# Side-chain variation in a minibinder against a RelE family toxin

The target was a RelE family toxin from a type II toxin-antitoxin system of Leptospira. Its binding site combined a hydrophobic patch, formed by strands and a neighbouring loop, with several positively charged side chains.

Target sequence: MSNHRFSIINEDIVEKVIKNYSKPDKTQIKNTIDELKKNGINHAQVEPLTGAFTGAYRMKSGNYRIMFMIDQSSNKIKLLKIGPRENFYKRR

Starting minibinder, 82 residues: RPPMSKARRERLMAEIRAARKRFEAADGQEIGVSDFILQLFIAKETGRIPKTPAQEVVAETYKKFSVLDLAELLDVADAEED

This is the structural model for those sequences.
């Protein structure tokens, strides 16, 4: 937290979503969340979304994706979705 | 602030499902309910100016919901299928 430029206003959902993930996958996602708080959208793994999700961003985390919105004037991030790449843009 | 009642949630979801069908008709492609709620939330938060008929459906729809209602519907939709 001490190096973090951005705060995630709903960070508690991370533990809820990844509760049953493997330990390596939990570690990978937590590291990605830390990088997101440090860098915001200034990161090689972050791309803006287009089409239906224009206005949001996604960040790659190995085989997982994190969708979020960011307000750079207030340095706040809202996480919108965390999940595997395979089904990331489709609800079942 | 009090959580949304089950009855209110069901009414709002019914409106969302109806708007989703109008969106699919205008867009030409299907969209999942949770992804449609994501679009509503993002468009309302960003104030996106609609450029297509499908985006007009999004804009007309999110006027019926508060940001907090959309956020709550979005969190529940992530946990369950609709």
């Amino acid at each position: 937290m001490s190096n973090h430029r951005f705060s995630i206003i709903n960070e508690d959902i991370v533990e809820k979503v990844i509760k049953n993930y493997s330990k390596p996958d939990k570690t990978q996602i937590k590291n990605t969340i830390d990088e997101l708080k440090k860098n915001g959208i200034n990161h090689a793994q972050v791309e803006p979304l287009t089409g239906a999700f224009t206005g949001a961003y996604r960040m790659k985390s190995g085989n997982y994706r994190i969708m979020f919105m960011i307000d750079q004037s207030s340095n706040k991030i809202k996480l919108l979705k965390i999940g595997p790449r395979e089904n990331f843009y489709k609800r079942r | 602030r009090p959580p949304m009642s089950k009855a209110r949630r069901e009414r709002l979801m019914a409106e969302i499902r109806a708007a989703r069908k109008r969106f699919e008709a205008a867009d030409g492609q299907e969209i999942g309910v949770s992804d449609f709620i994501l679009q509503l939330f993002i468009a309302k938060e960003t104030g996106r100016i609609p450029k297509t008929p499908a985006q007009e459906v999004v804009a007309e729809t999110y006027k019926k919901f508060s940001v907090l209602d959309l956020a709550e519907l979005l969190d529940v939709a992530d946990a369950e299928e609709d």

All structures and effects on binding described here were computed, so they are plausible estimates and not measurements.

At the start, Leu38, Gln39, Phe41, Ile42 and Glu45 in the binder's second helix covered target Ala52, Phe53, Ala56, Met67, Met69, Lys78 and Leu80. Binder Asp35 formed a salt bridge with target Lys81, and binder Ser34 a hydrogen bond to target Arg91. The binder's fourth helix touched target Lys78 and Arg92. Each design was made from the best one so far, called the current lead, and compared with it.

Design 1. Given aspartate 35 to leucine and isoleucine 42 to tyrosine, the design was expected to fall short of the starting binder. No reliable bound pose emerged. Leucine could not keep the salt bridge to target Lys81, and tyrosine may have crowded the space beside target Phe53, Ala56 and Leu80, but the two effects could not be separated.

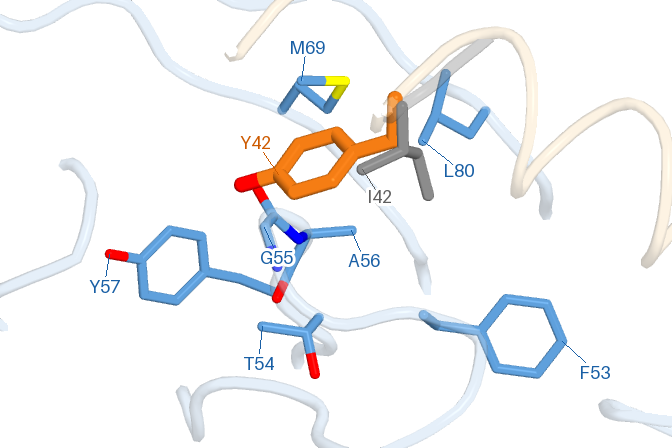
Isoleucine 42 to tyrosine, overlaid on the earlier pose, with the old side chain gray, the new one orange and target residues, including Phe53, Ala56 and Leu80, blue. The close-ups each come from a single predicted structure, whose polar contacts are dashed; the text goes by what most predictions agree on, which may be fewer bonds.

Design 2. Leucine 38 to isoleucine improved predicted binding. In the second helix, the leucine had rested against target Phe53, Met67 and Leu80; isoleucine kept Phe53 and Leu80 and exchanged Met67 for Lys81. The two side chains are equal in size, so branching nearer the backbone probably suited the shape of this surface. This design became the current lead.

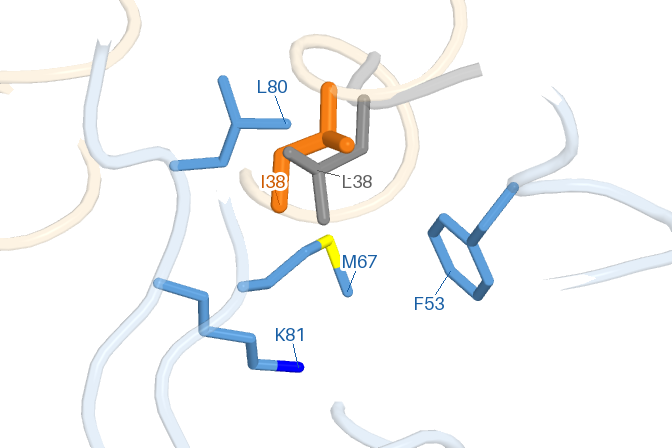
Leucine 38 to isoleucine, with target Phe53, Met67, Leu80 and Lys81.

Design 3. Against the target, isoleucine 42 to tryptophan made for a far worse predicted binder. The isoleucine had nestled among target Phe53, Ala56, Met69 and Leu80, whereas the mutant could not be placed with confidence. The indole ring was presumably too large for that space.

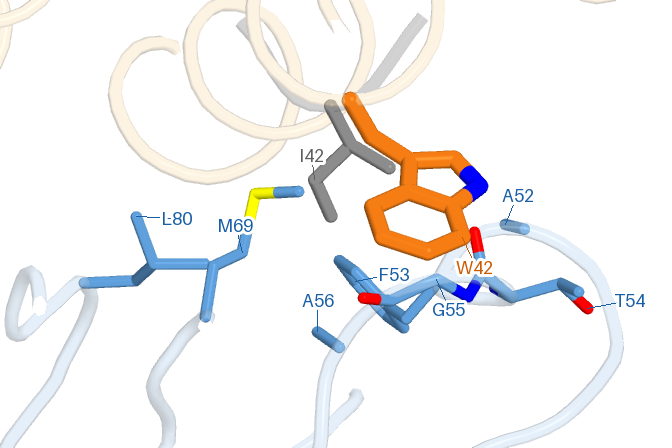
Isoleucine 42 to tryptophan, overlaid on the earlier pose beside target Phe53, Ala56, Met69 and Leu80.

Design 4. Aspartate 75 to arginine weakened modelled binding. From the fourth helix, the aspartate had touched target Ile13, hydrogen bonded to target Asn10 and formed a salt bridge with target Lys78. Arginine gave up these interactions and brought a positive charge near target Lys16, where repulsion probably added to the cost.

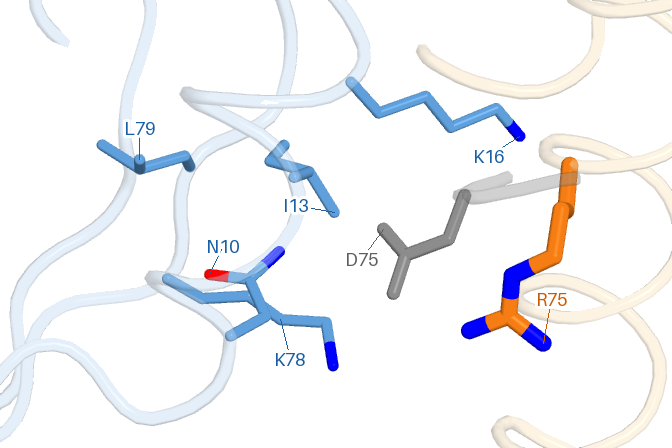
Aspartate 75 to arginine, with target Asn10, Ile13, Lys16 and Lys78.

Design 5. As far as predicted binding went, aspartate 35 to phenylalanine with isoleucine 38 to tryptophan was highly detrimental. Binder Asp35 had paired with target Lys81 and touched target Arg91, while binder Ile38 had met target Phe53, Leu80 and Lys81. The mutant had no dependable pose, and lost charge pairing, added bulk or both could have been responsible.

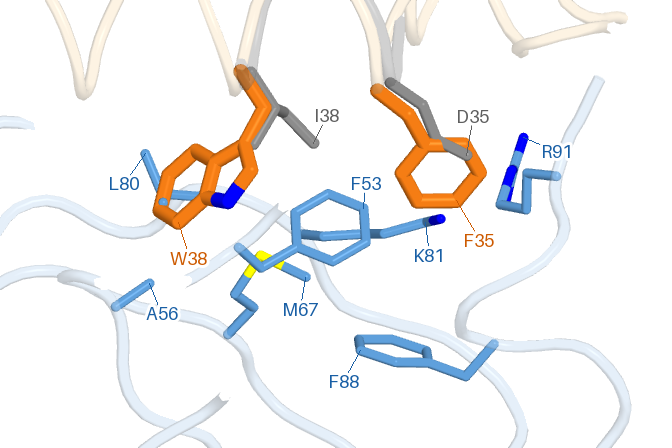
Aspartate 35 to phenylalanine and isoleucine 38 to tryptophan, overlaid on the earlier pose beside target Phe53, Leu80, Lys81 and Arg91.

Design 6. For glutamine 39 to tryptophan, the computed result was weaker binding. This second-helix glutamine had only grazed target Ala52 and Phe53, whereas tryptophan lay against both and reached target Arg91. Binder Pro50 also gained contact with target Ala52, and the backbone of binder Ala71 hydrogen bonded to target Lys78. These added contacts did not explain the decline.

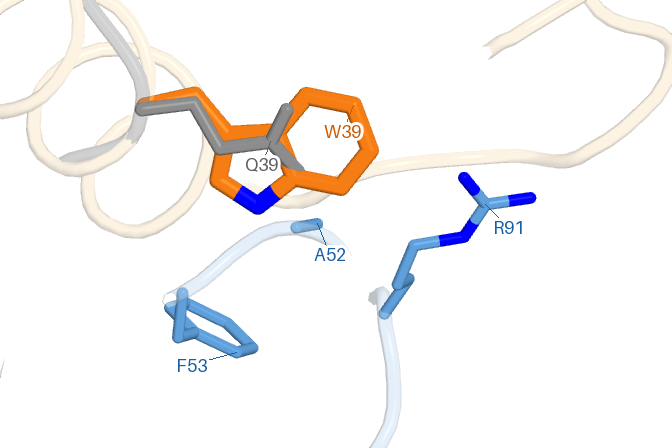
Glutamine 39 to tryptophan, with target Ala52, Phe53 and Arg91.

Design 7. Given phenylalanine 41 to isoleucine and aspartate 82 to glutamine, the design was expected to surpass the current lead. The phenylalanine had pressed on target Met69, Lys78 and Leu80, which isoleucine only brushed, and the binder's terminal residue had no stable contact in either form. However, binder Glu45 gained a salt bridge to target Lys78, and binder Gln39 and Ile42 settled against target Phe53 and Gly55, respectively. A smaller residue 41 may have let the second helix seat better, although neither mutation was tested alone. Both were carried forward.

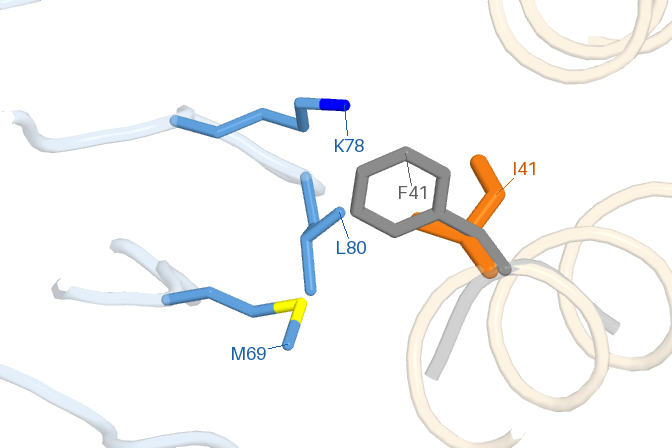
Phenylalanine 41 to isoleucine, with target Met69, Lys78 and Leu80.

Design 8. Serine 34 to phenylalanine worsened predicted binding. In the current lead, the serine lightly touched target Arg91. The ring leaned on target Lys81 instead, while binder Ile38 lost its packing with target Leu80 and binder Gln39 with target Phe53. The extra bulk may have shifted the second helix on the hydrophobic patch.

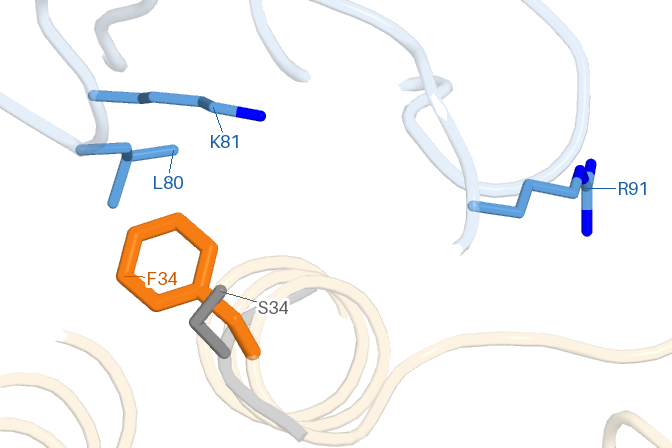
Serine 34 to phenylalanine, with target Leu80, Lys81 and Arg91.

Design 9. Isoleucine 38 to glutamate made for a much poorer binder in the prediction. No trustworthy pose was obtained. Although target Lys81 offered an opposite charge nearby, placing a carboxylate against target Phe53 and Leu80 would probably have stripped it of water and sacrificed the isoleucine's hydrophobic packing.

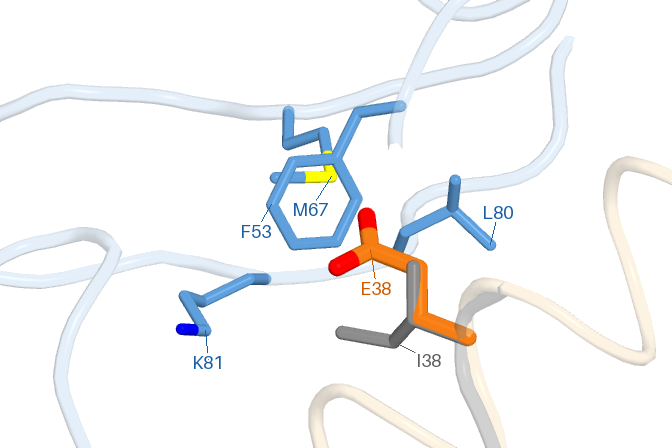
Isoleucine 38 to glutamate, overlaid on the earlier pose beside target Phe53, Met67, Leu80 and Lys81.

Design 10. Glutamate 45 to aspartate greatly weakened computed binding. Both side chains touched target Met69 from the second helix, but only glutamate formed the salt bridge with target Lys78. Aspartate carries the same charge and is one methylene group shorter, which suggested that reach mattered here.

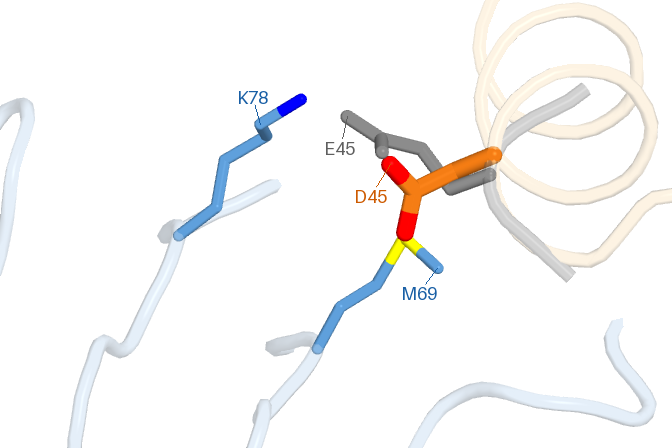
Glutamate 45 to aspartate, with target Met69 and Lys78.

Design 11. For predicted binding, isoleucine 38 to tyrosine was strongly detrimental. The mutant's position on the target was uncertain. A long, rigid ring with a polar tip probably could not fit where the compact isoleucine had met target Phe53, Leu80 and Lys81.

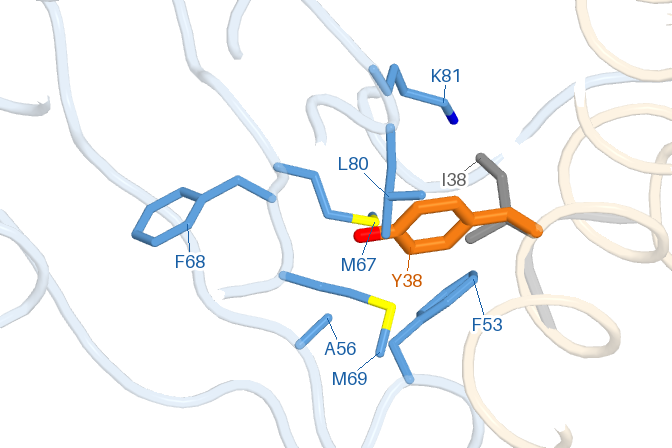
Isoleucine 38 to tyrosine, overlaid on the earlier pose beside target Phe53, Met67, Leu80 and Lys81.

Design 12. Computation for glutamine 39 to arginine indicated weaker binding. The glutamine had rested on target Ala52 and Phe53, whereas arginine lay near the like charge of target Arg91, and binder Ile42 lost contact with target Gly55. These changes apparently outweighed a new salt bridge from binder Asp27 to target Arg91 and closer packing of binder Ile41 against target Lys78 and Leu80.

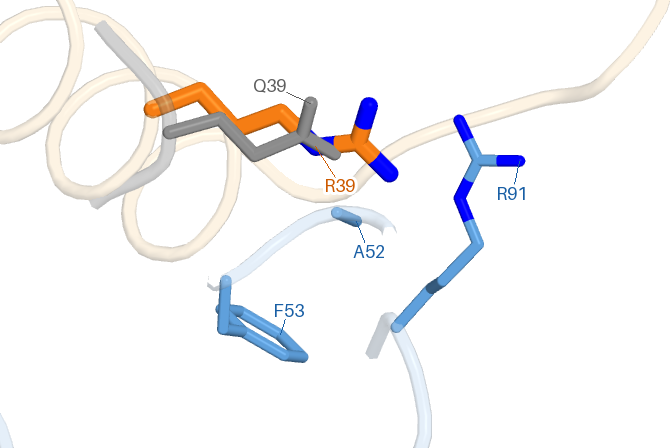
Glutamine 39 to arginine, with target Ala52, Phe53 and Arg91.

Design 13. Given aspartate 78 to alanine in the binder's fourth helix, the design was expected to bind better than the current lead. Neither side chain contacted the target consistently, although binder Arg48 gained a hydrogen bond to the backbone of target Thr54. The benefit was probably indirect, perhaps because alanine favors a helix more than aspartate does. The mutation was kept.

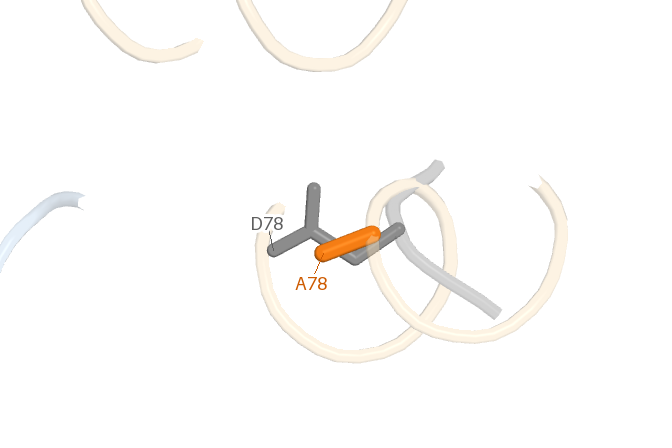
Aspartate 78 to alanine, with no target residue near enough to be drawn.

Design 14. Glutamine 39 to tryptophan, now made in the new lead, sharply worsened predicted binding. Glutamine had lain against target Ala52 and Phe53, but tryptophan only skimmed target Phe53 and Arg91. Binder Asp35 and Ile38 lost target Phe53, and binder Ile42 lost target Gly55, while binder Gln29, Ile31 and Asp35 gained contacts at target Arg91 or Arg92. Tryptophan thus fared poorly in both backgrounds, perhaps because its bulk altered how the helix sat.

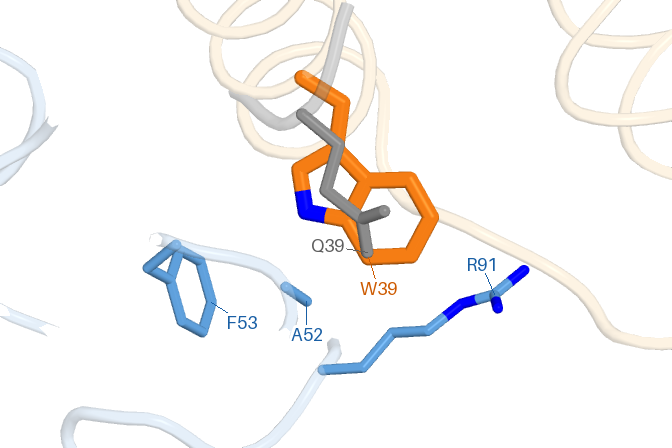
Glutamine 39 to tryptophan, beside target Ala52, Phe53 and Arg91.

Design 15. Against the target, aspartate 75 to glycine made for a far better predicted binder. By this stage the aspartate only brushed target Ile13, and glycine made similarly faint contact with target Ile13 and Lys16. Elsewhere, the backbone of binder Gln29 hydrogen bonded to target Arg91, binder Ile31 lay against that arginine, and binder Asp35 bonded to the backbone of target Arg92. Binder Asp35 and Ile38 lost their packing with target Phe53, as did binder Gln39 with target Ala52. Removing the side chain may have let the binder settle differently, but similar shifts had accompanied design 14, so the contacts did not fully explain the gain. This design became the current lead.

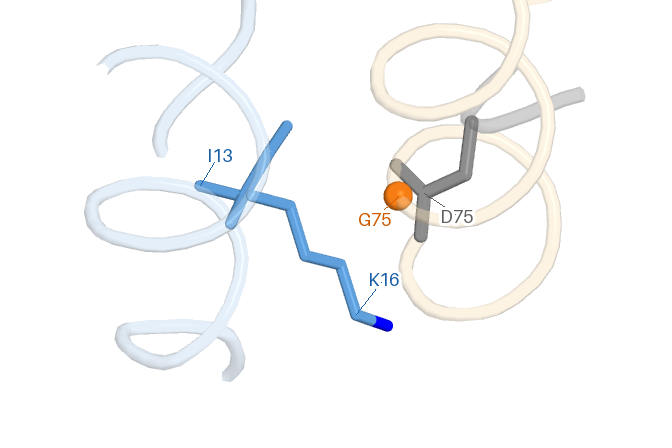
Aspartate 75 to glycine, with target Ile13 and Lys16.

Design 16. Glycine 32 to serine left modelled binding about the same. Either residue in this binder loop made only glancing contact with target Arg92, so there seemed to be room for a small side chain. The hydrogen bond from binder Asp35 to that arginine's backbone disappeared without evident cost. The current lead kept its glycine.

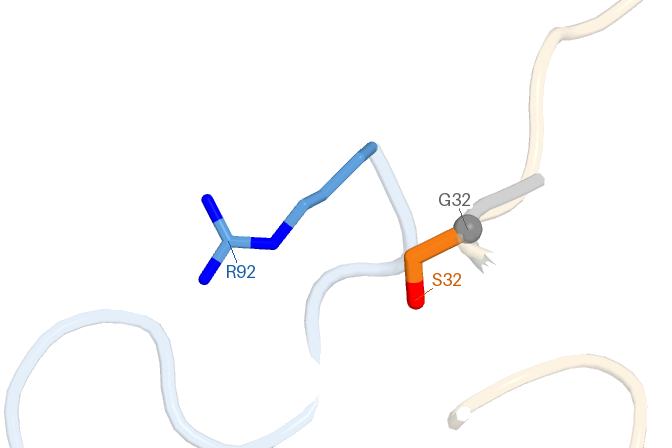
Glycine 32 to serine, with target Arg92.

Design 17. As far as computed binding went, leucine 74 to valine with glycine 75 to leucine was detrimental. Valine retained contact with target Leu80 but lost target Ile13, while the new leucine met target Ile13, Leu79, Leu80 and Lys81. Other contacts appeared, including binder Ile38 with target Phe53, but binder Gln29 lost its bond to target Arg91, and binder Ile41 and Ala78 parted from target Lys78 and Ile13, respectively. Either fourth-helix mutation could have disturbed the fit.

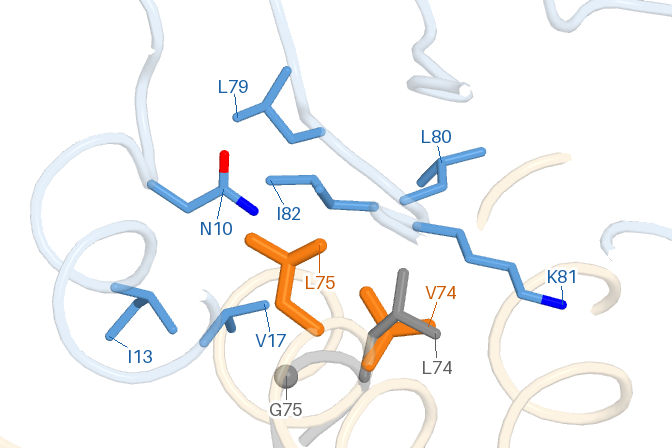
Leucine 74 to valine and glycine 75 to leucine, with the old binder overlaid on the new pose beside target Ile13, Leu79, Leu80 and Lys81.

Design 18. For isoleucine 31 to asparagine, the prediction was weaker binding. The isoleucine had lain along target Arg91, whereas asparagine scarcely reached target Lys90 and Arg91. Binder Gln29 and Glu30 lost their backbone hydrogen bonds to that arginine, although binder Ile42 gained contact with target Met69. The hydrophobic side chain had probably helped hold the binder loop against the arginine.

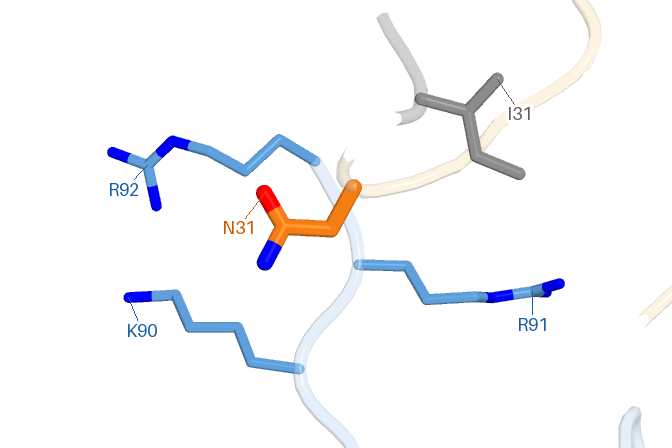
Isoleucine 31 to asparagine, with target Lys90, Arg91 and Arg92.

Design 19. Given leucine 68 to methionine and glycine 75 to tryptophan, the design was expected to bind less well than the current lead. In the fourth helix, methionine lost the leucine's faint contact with target Ile9, while tryptophan spread over target Ile13, Val17, Leu79, Leu80 and Lys81. Binder Ile38 gained target Phe53 and Met67, but hydrogen bonds from binder Gln29, Glu30 and Asp35 to target Arg91 and Arg92 were lost. As in design 17, bulk at position 75 may have shifted the binder, though its effect was not isolated.

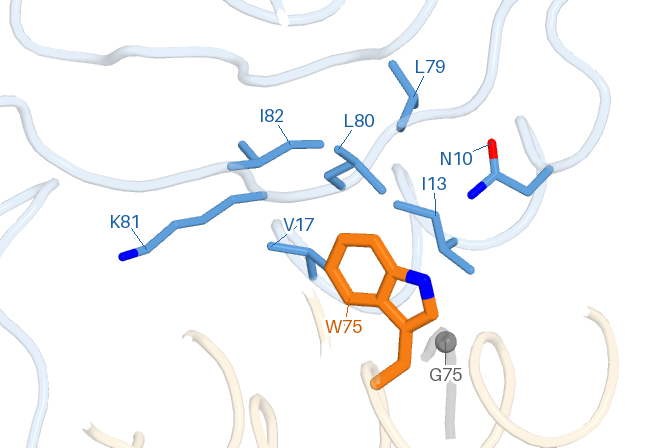
Glycine 75 to tryptophan, with target Ile13, Val17, Leu79, Leu80 and Lys81.

The best design overall was design 15, which had a confidently modelled interface and was predicted to bind far better than the start. It carried leucine 38 to isoleucine, phenylalanine 41 to isoleucine, aspartate 75 to glycine, aspartate 78 to alanine and aspartate 82 to glutamine.

Final sequence: RPPMSKARRERLMAEIRAARKRFEAADGQEIGVSDFIIQLIIAKETGRIPKTPAQEVVAETYKKFSVLDLAELLGVAAAEEQ

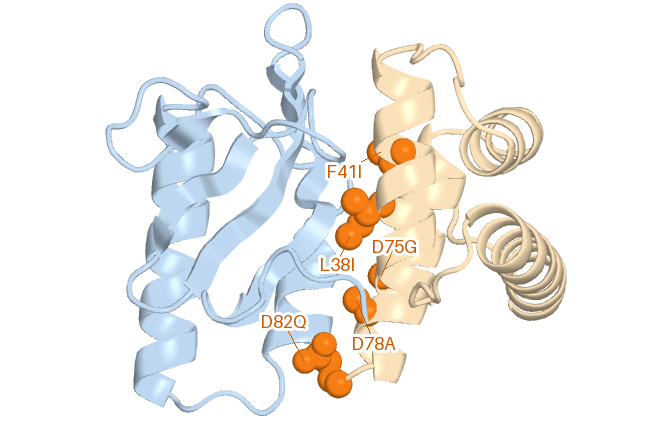
The whole final complex, with the target pale blue, the binder pale orange and the side chains that differ from the start as orange spheres.

Against this target, the predictions favored compact hydrophobic side chains along the binder's second helix. Isoleucines 38, 41 and 42 gathered around target Leu80 and reached target Lys81, Lys78 and Phe53, respectively. Acidic residues flanked them, with binder Asp35 paired to target Lys81 and binder Glu45, whose full length appeared necessary, to target Lys78. In the preceding loop, a hydrophobic residue at binder position 31 seemed to support backbone hydrogen bonds to target Arg91. In the fourth helix, the favored arrangement was Leu74 against target Ile13 and Leu80, with glycine at binder position 75 and alanine at 78.

The predictions disfavored aromatic rings at binder positions 34, 38, 39 and 42, a negative charge at 38, asparagine at 31, and arginine at 39 or 75, near the target's own positive charges. Designs with a large hydrophobic residue at 75 also fell behind, though each carried a second mutation. Across the series, matching the size, reach and charge of a side chain to its surroundings served predicted binding better than adding bulk to make more contact.